Substitutions in a nanobody against an Entomoplasmatales sulfurtransferase

The target was a sulfurtransferase from Entomoplasmatales, possibly a single domain of it: MKDFVSNKDFKKMIKNGWIAVDVRTVYELSFLTKIQEAINCPYPDIIKNMDKLFPDKDSKLIFFCNAGNRSGLVARTYRHQGYKNAYFLQNGIEGLENNF

The starting nanobody, numbered sequentially like the target: QVQLQESGGGLVQPGGSLRLSCAASGSLSSFNIAGWYRQDPGKGRELVALILSNGSTAYAGSVKGRFTISRDNAKNTVYLEMSSLKPEDTAVYYCNALNRSGSSGGDQFWGQGTQVTVSS

Structure prediction before any mutation:
Amino acid sequence: MKDFVSNKDFKKMIKNGWIAVDVRTVYELSFLTKIQEAINCPYPDIIKNMDKLFPDKDSKLIFFCNAGNRSGLVARTYRHQGYKNAYFLQNGIEGLENNF
Amino acid sequence: QVQLQESGGGLVQPGGSLRLSCAASGSLSSFNIAGWYRQDPGKGRELVALILSNGSTAYAGSVKGRFTISRDNAKNTVYLEMSSLKPEDTAVYYCNALNRSGSSGGDQFWGQGTQVTVSS
């Protein structure tokens, strides 16, 4: 099963009540573009606190970072712990802003 | 070292509104994340809403657009404004606070819970 979603699916899933989690650092968000609908929970704390934040293993979660590397690790780690609905944004927030 | 007290639960008709409050005995400003969770009979505890110390929020899809979480650090209180309540919202609602992560994750504190019943 794939653990990533496209830009189109990401936007649709947020509208349909999936929880978007920005795993970038607080410092990065002081000067980088944010998604207003997303909660910021930085890597690695998002992993350390997964059971505390999301006790329901069926939680609908989409993780993202700048390019997808950190959030991909997060999504895979959640899936290994039984979070079957954990995904990451394939090319990060940078992919969402890919105007020509 | 933090004690959480929920209040504001009760019986309400479908379409009604309630405001839940969660008063902390210690400073909530030392906690990165506060939230509301709920537990249906026979199910596990599920996330309803989160609010971070920087004011950012997240909501479960089933409550988005109907519930609003907020915090008042001067009063050490977290609120959940619930509107357009449905029978499916019937649950025990728990307040939660989570502090900065250590080597084994952050410390988590729970309230005792407050019953919300949406009954026809």

All structures and binding changes here were computed by a predictive model rather than measured.

The first variant was L52Y+L98F. The binder's Leu52, in CDR2, had rested on target Ile39 and Asn40, and its Leu98, in CDR3, on target Asn49, Lys52 and Leu53. The predicted consequence was much worse binding, so the starting design remained the running best. The model found no reliable placement for the variant. One of the aromatic rings may have been too bulky, but the pair could not show which.

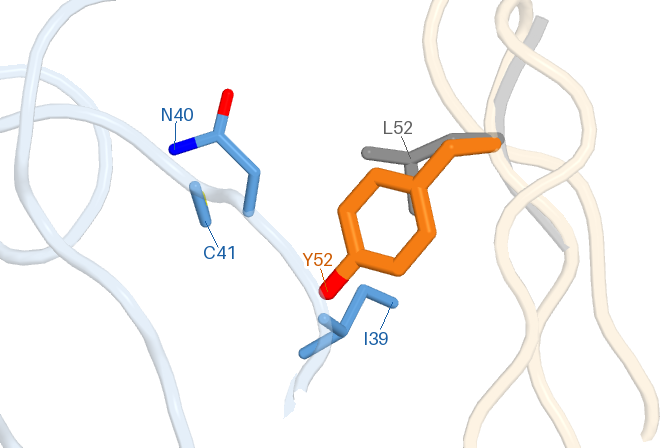
L52Y laid onto the earlier pose near target Ile39, Asn40 and Cys41, with the old side chain gray, the new one orange and target residues blue. These views use one predicted model apiece and draw its polar contacts as dashes; only those that persist from model to model count as bonds in the text.

S104Y+G105A changed neighboring CDR3 residues. Ser104 had only grazed target Lys52, and Gly105 had brushed Lys48, Asn49 and Lys52. The model's reading was a large loss in affinity, and the pair was dropped. No dependable complex emerged. Glycine allows backbone turns that alanine resists, so restricting the loop was one possible cause, and the size of tyrosine another.

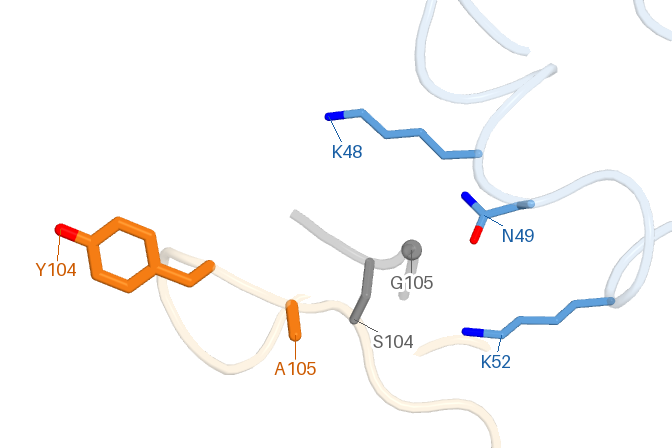
S104Y+G105A laid onto the earlier pose beside target Lys48, Asn49 and Lys52.

A58V enlarged a CDR2 alanine that lay against target Ile39. With this substitution, engagement with the target was expected to be badly impaired, and it was not kept. The binding position became uncertain, leaving no contacts to explain why so small an addition did poorly in this background.

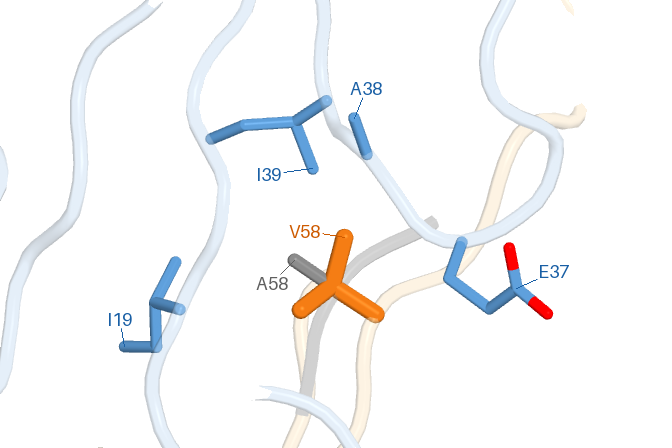
A58V with target Ile19, Glu37, Ala38 and Ile39.

L52N+L98F returned to the leucine on target Ile39 and Asn40 and the leucine on target Asn49, Lys52 and Leu53. Predicted binding was greatly enhanced, and the variant became the running best. Asn52 hydrogen-bonded to the backbone of target Asn40, Phe98 packed against Asn49 and Leu53, and binder Leu50 gained contact with target Phe54. This variant differed from the first only at position 52, where asparagine clearly outdid tyrosine, probably because a compact amide could pair with the target strand's backbone. How the gain over the start divided between the substitutions was unknown.

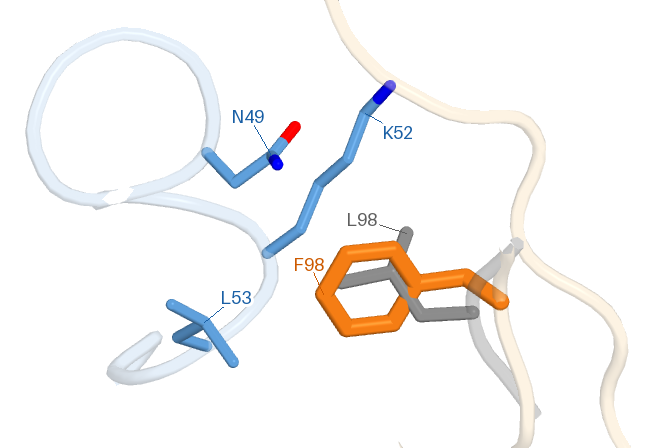
L98F with target Asn49, Lys52 and Leu53.

A34V altered a CDR1 residue with no lasting target contact. Placed in the running best, it left predicted binding about where it was and was not adopted. Valine made no lasting contact either, which probably accounted for the indifference. A hydrogen bond from binder Lys64 to the backbone of target Ile14 disappeared at no evident cost.

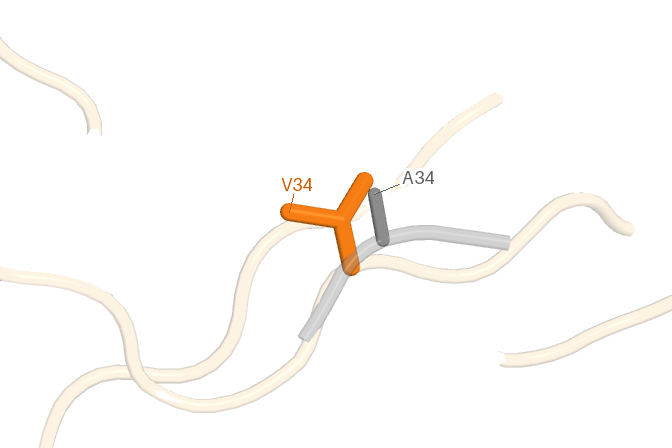
A34V, with no target residue near enough to be drawn.

L50S+Y59N made two CDR2 residues smaller. Leu50 had covered target Ile39, Leu53 and Phe54, while Tyr59 had only skimmed target Ile19. As a result, much of the predicted affinity was lost, and the running best stood. The model could not settle on a binding position. Serine would have left a hydrophobic patch poorly covered, making L50S the likelier cause, although it was not tested alone.

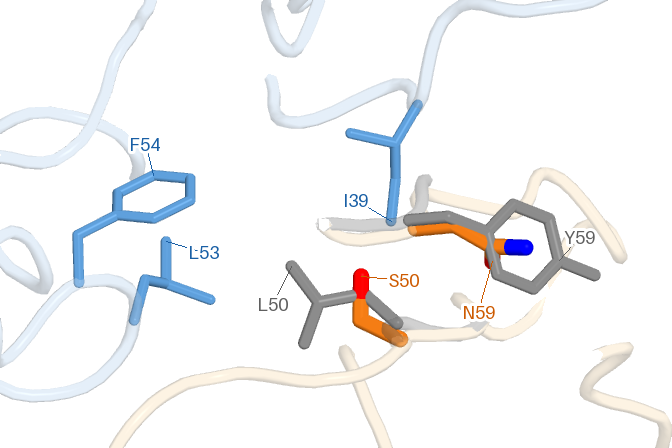
L50S+Y59N laid onto the earlier pose near target Ile39, Leu53 and Phe54.

N52R+G106S replaced the asparagine bonded to the backbone of target Asn40 and a CDR3 glycine whose backbone bonded to target Lys52. Modelled binding worsened sharply, and neither substitution was retained. The nanobody bound in a different pose, with Arg52 lying on target Gly17 and hydrogen-bonding to the backbones of Ile14, Gly17 and Trp18, while Ser106 bonded to the backbone of Asn40. The long arginine or the less flexible loop may have disfavored the earlier arrangement, and the new bonds evidently did not compensate.

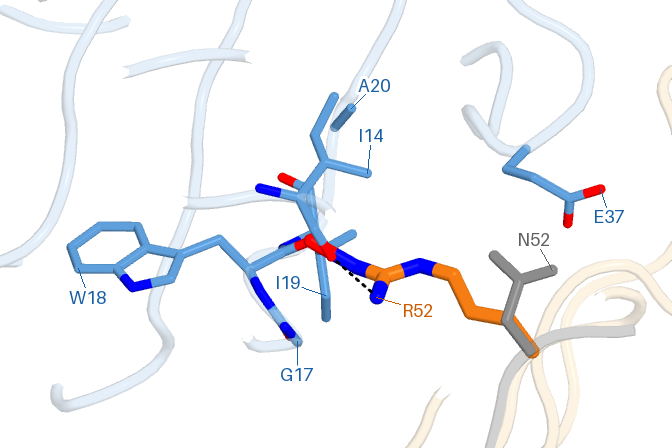
N52R, with the old binder laid onto the new pose, near target Ile14, Gly17 and Trp18.

I51M+S56I fell within CDR2. Ile51 had made only glancing contact with target Ile39, whereas Ser56 had leaned on Ile39 and hydrogen-bonded to the backbone of Asn40. The prediction was a steep drop in affinity, so the pair was set aside. No trustworthy pose resulted. Isoleucine would have added branched bulk and removed serine's hydroxyl, though methionine could also have disturbed the loop.

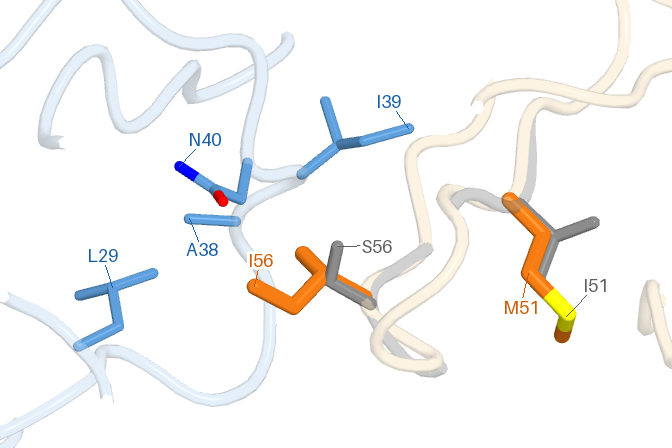
I51M+S56I laid onto the earlier pose near target Ala38, Ile39 and Asn40.

A58V+S104L revisited the alanine on target Ile39 and the CDR3 serine at the edge of target Lys52. With both in place, engagement was expected to be enhanced, and this became the running best. Val58 spread across target Ile19, Ala38 and Ile39, while Leu104 found no steady partner. Binder Asn52 now packed on Ile39 and Asn40, binder Asn54 and Ser56 gave up their bonds to Asn40, and binder Glu46 came near the like-charged target Asp56. Broader hydrophobic packing was a plausible benefit, but A58V alone had fared badly in the starting design. Its value apparently depended on Asn52, Phe98 or Leu104 being present.

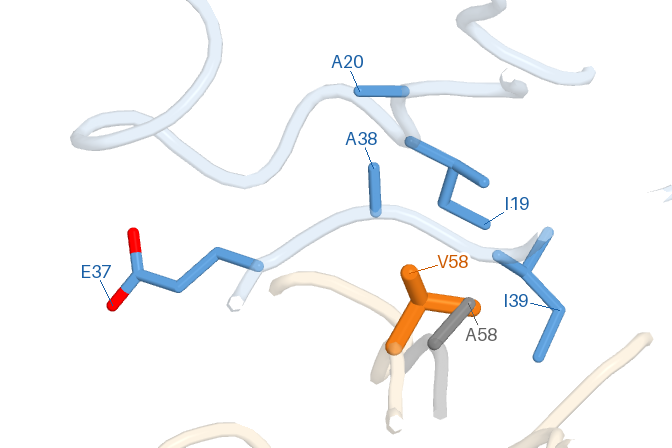
A58V with target Ile19, Ala38 and Ile39.

I33F changed a CDR1 isoleucine that sat against target Ile39, Cys41 and Leu53. The mutant's predicted binding was greatly diminished, and isoleucine stayed. Phenylalanine touched the same residues, but binder Asn52 lost its packing on target Asn40 and Val58 its packing on Ala38, while binder Asn54 and Ser56 regained their bonds to Asn40. The larger ring may have nudged CDR2 out of its better fit.

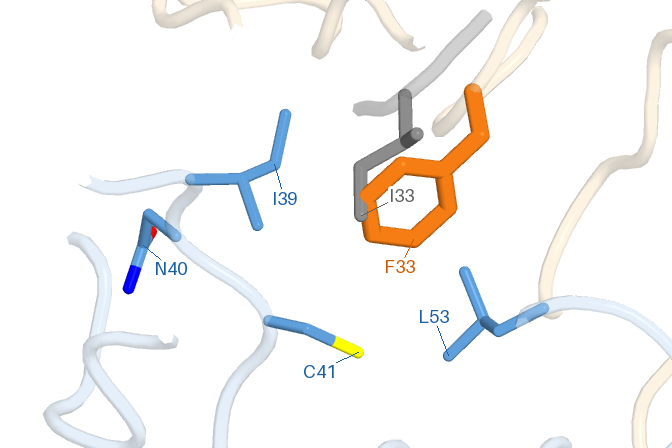
I33F with target Ile39, Asn40, Cys41 and Leu53.

F98I+G102E involved the CDR3 phenylalanine then resting on target Lys52 and Leu53, and a glycine with no regular contact. In the running best, the pair shifted predicted binding very unfavorably and was discarded. Ile98 kept the same partners and Glu102 found none. CDR2 contacts shifted much as they had with I33F, and binder Gln108 bonded to the backbone of target Lys52. Isoleucine may have covered the helix less well, or glutamate may have constrained the loop, but the contacts did not settle it.

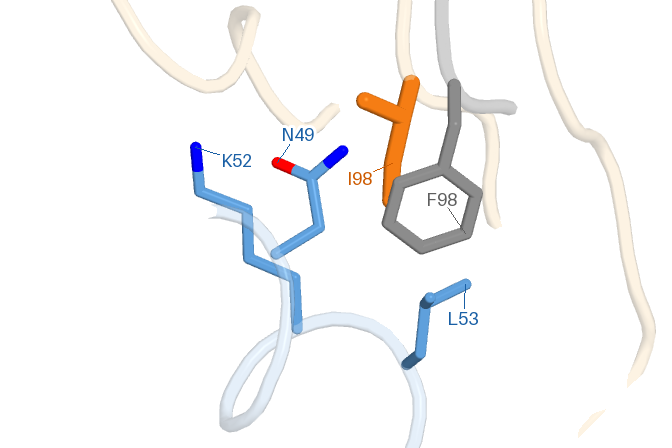
F98I with target Asn49, Lys52 and Leu53.

R100I replaced a CDR3 arginine that had scarcely reached target Val26. Affinity was predicted to be gained, and the variant took over as the running best. Ile100 packed against target Cys41, Pro42 and Asp45, and its backbone hydrogen-bonded to Asn49. Further bonds formed from binder Ser56 to target Lys34, from the backbone of binder Thr57 to that of Gln36, and from binder Gly106 to Asn49. Binder Tyr37 lost some contact with target Lys52 and Leu53, and binder Glu46 moved away from Asp56. The gain belonged to this substitution alone, probably because a compact hydrophobic side chain settled onto a surface that arginine had left unused.

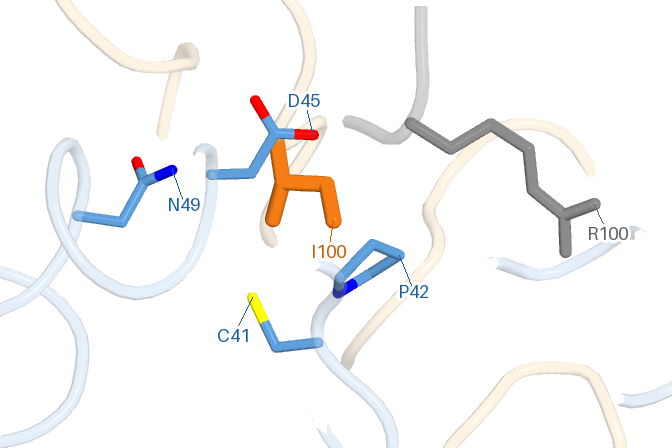
R100I, with the old binder laid onto the new pose, beside target Cys41, Pro42, Asp45 and Asn49.

V58Y+G102S changed the valine on target Ile19, Ala38 and Ile39 and a glycine that now just reached target Lys48. The computed consequence was far worse binding, and the running best was unchanged. Tyr58 bonded to the backbone of target Gly17 and still touched Ile19 and Ile39, but not Ala38, while Ser102 made no steady contact. Binder Ser56, Lys64 and Gly106 lost their bonds to target Lys34, Ile14 and Asn49, respectively. The ring may have pried the interface apart, although replacing Gly102 could also have contributed.

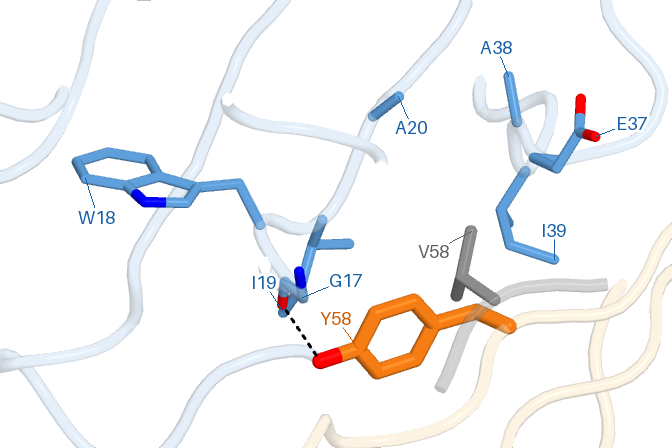
V58Y with target Gly17, Ile19, Ala38 and Ile39.

S56M+V58F replaced the serine bonded to target Lys34 and the valine on target Ile19, Ala38 and Ile39. The model pointed to a heavy loss in affinity, and the pair was not carried forward. It gave no credible pose. Crowding was a reasonable guess, since both side chains grew and the other aromatic tried at position 58 had also accompanied a large decline.

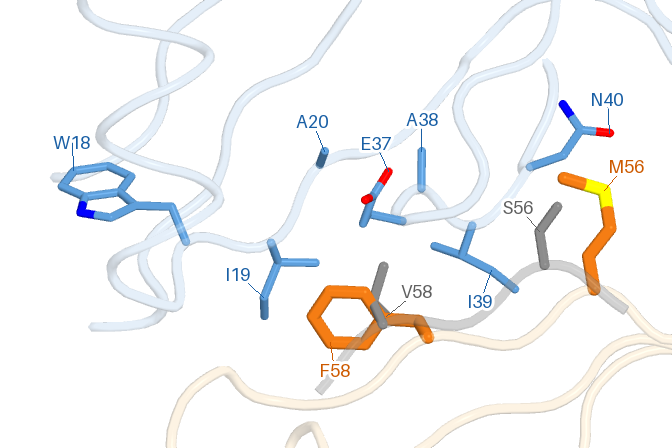
S56M+V58F near target Ile19, Ala38, Ile39 and Asn40.

N52F+S56L altered the asparagine that packed on target Ile39 and Asn40 and bonded to the latter's backbone, along with the serine bonded to target Lys34. Engagement was expected to be severely impaired, so both were rejected. The complex could not be modelled reliably. Neither new side chain could hydrogen-bond, and both probably needed more room than this stretch of the target offered.

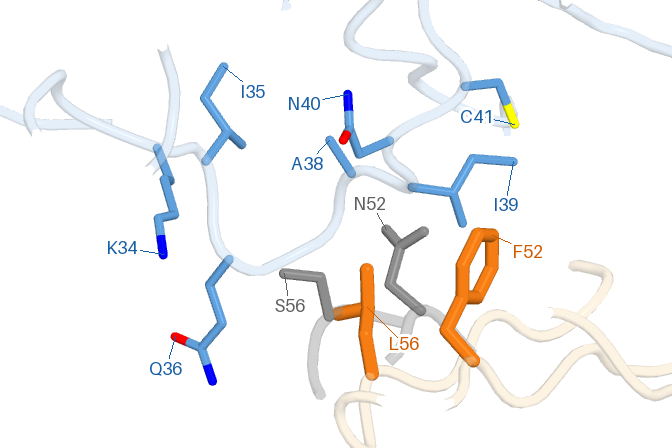
N52F+S56L near target Lys34, Ala38, Ile39 and Asn40.

S56G+L104I removed the hydroxyl bonded to target Lys34 and swapped a CDR3 leucine that had no stable contact. Predicted binding was essentially preserved, and the running best was kept. Gly56 lightly brushed target Gln36, Ala38 and Ile39, Ile104 still had no steady partner, and the backbone of binder Thr57 gained a bond to that of target Ala38. The Lys34 bond therefore seemed replaceable, suggesting that small size mattered more than a hydroxyl at position 56.

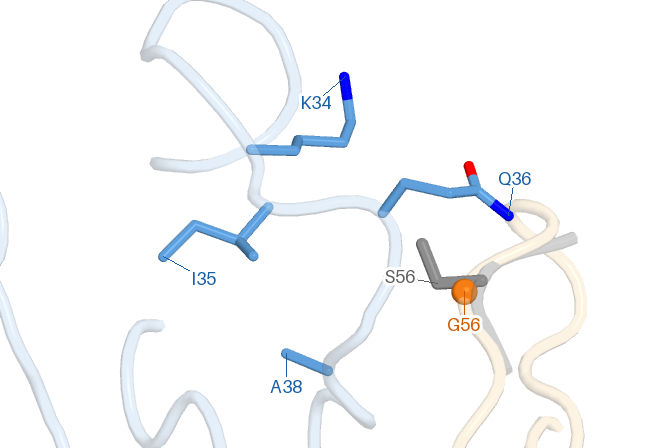
S56G with target Lys34, Ile35, Gln36 and Ala38.

The best design overall carried L52N+A58V+L98F+R100I+S104L. It had a confidently modelled interface and was predicted to bind far better than the start.

Its sequence was: QVQLQESGGGLVQPGGSLRLSCAASGSLSSFNIAGWYRQDPGKGRELVALINSNGSTVYAGSVKGRFTISRDNAKNTVYLEMSSLKPEDTAVYYCNAFNISGSLGGDQFWGQGTQVTVSS

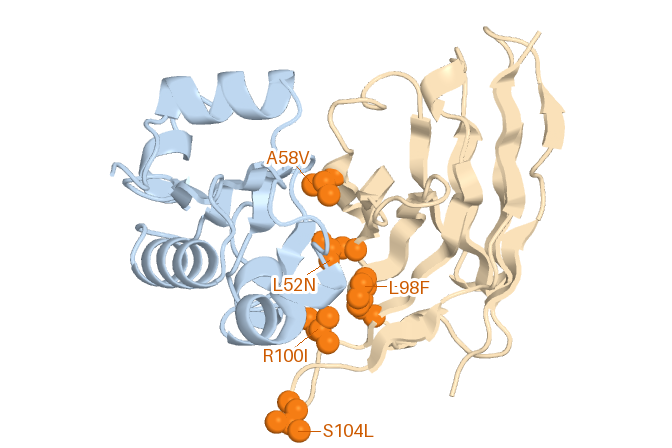
The whole final complex, with the target pale blue, the binder pale orange and side chains that differ from the start as orange spheres.

The predictions favored medium-sized hydrophobic side chains around target Ile39, supplied by binder Ile33, Leu50 and Val58, though valine's success depended on the other substitutions. Beside them, a compact polar Asn52 bonded to the backbone of target Asn40, and position 56 accepted serine or glycine. In CDR3, the predictions favored Phe98 against target Lys52 and Leu53 and, most directly, Ile100 on Cys41, Pro42 and Asp45. Binder Gly106 added backbone bonds to target Asn49 and Lys52, and framework Tyr37 and Leu47 covered target Pro55 and Phe54, respectively.

The predictions argued against an aromatic ring at binder position 33. They also disfavored variants with large side chains at 52, 56 or 58, serine at 50, or replacements for the CDR3 glycines at 102, 105 and 106, although each of those changes was tried only in a pair.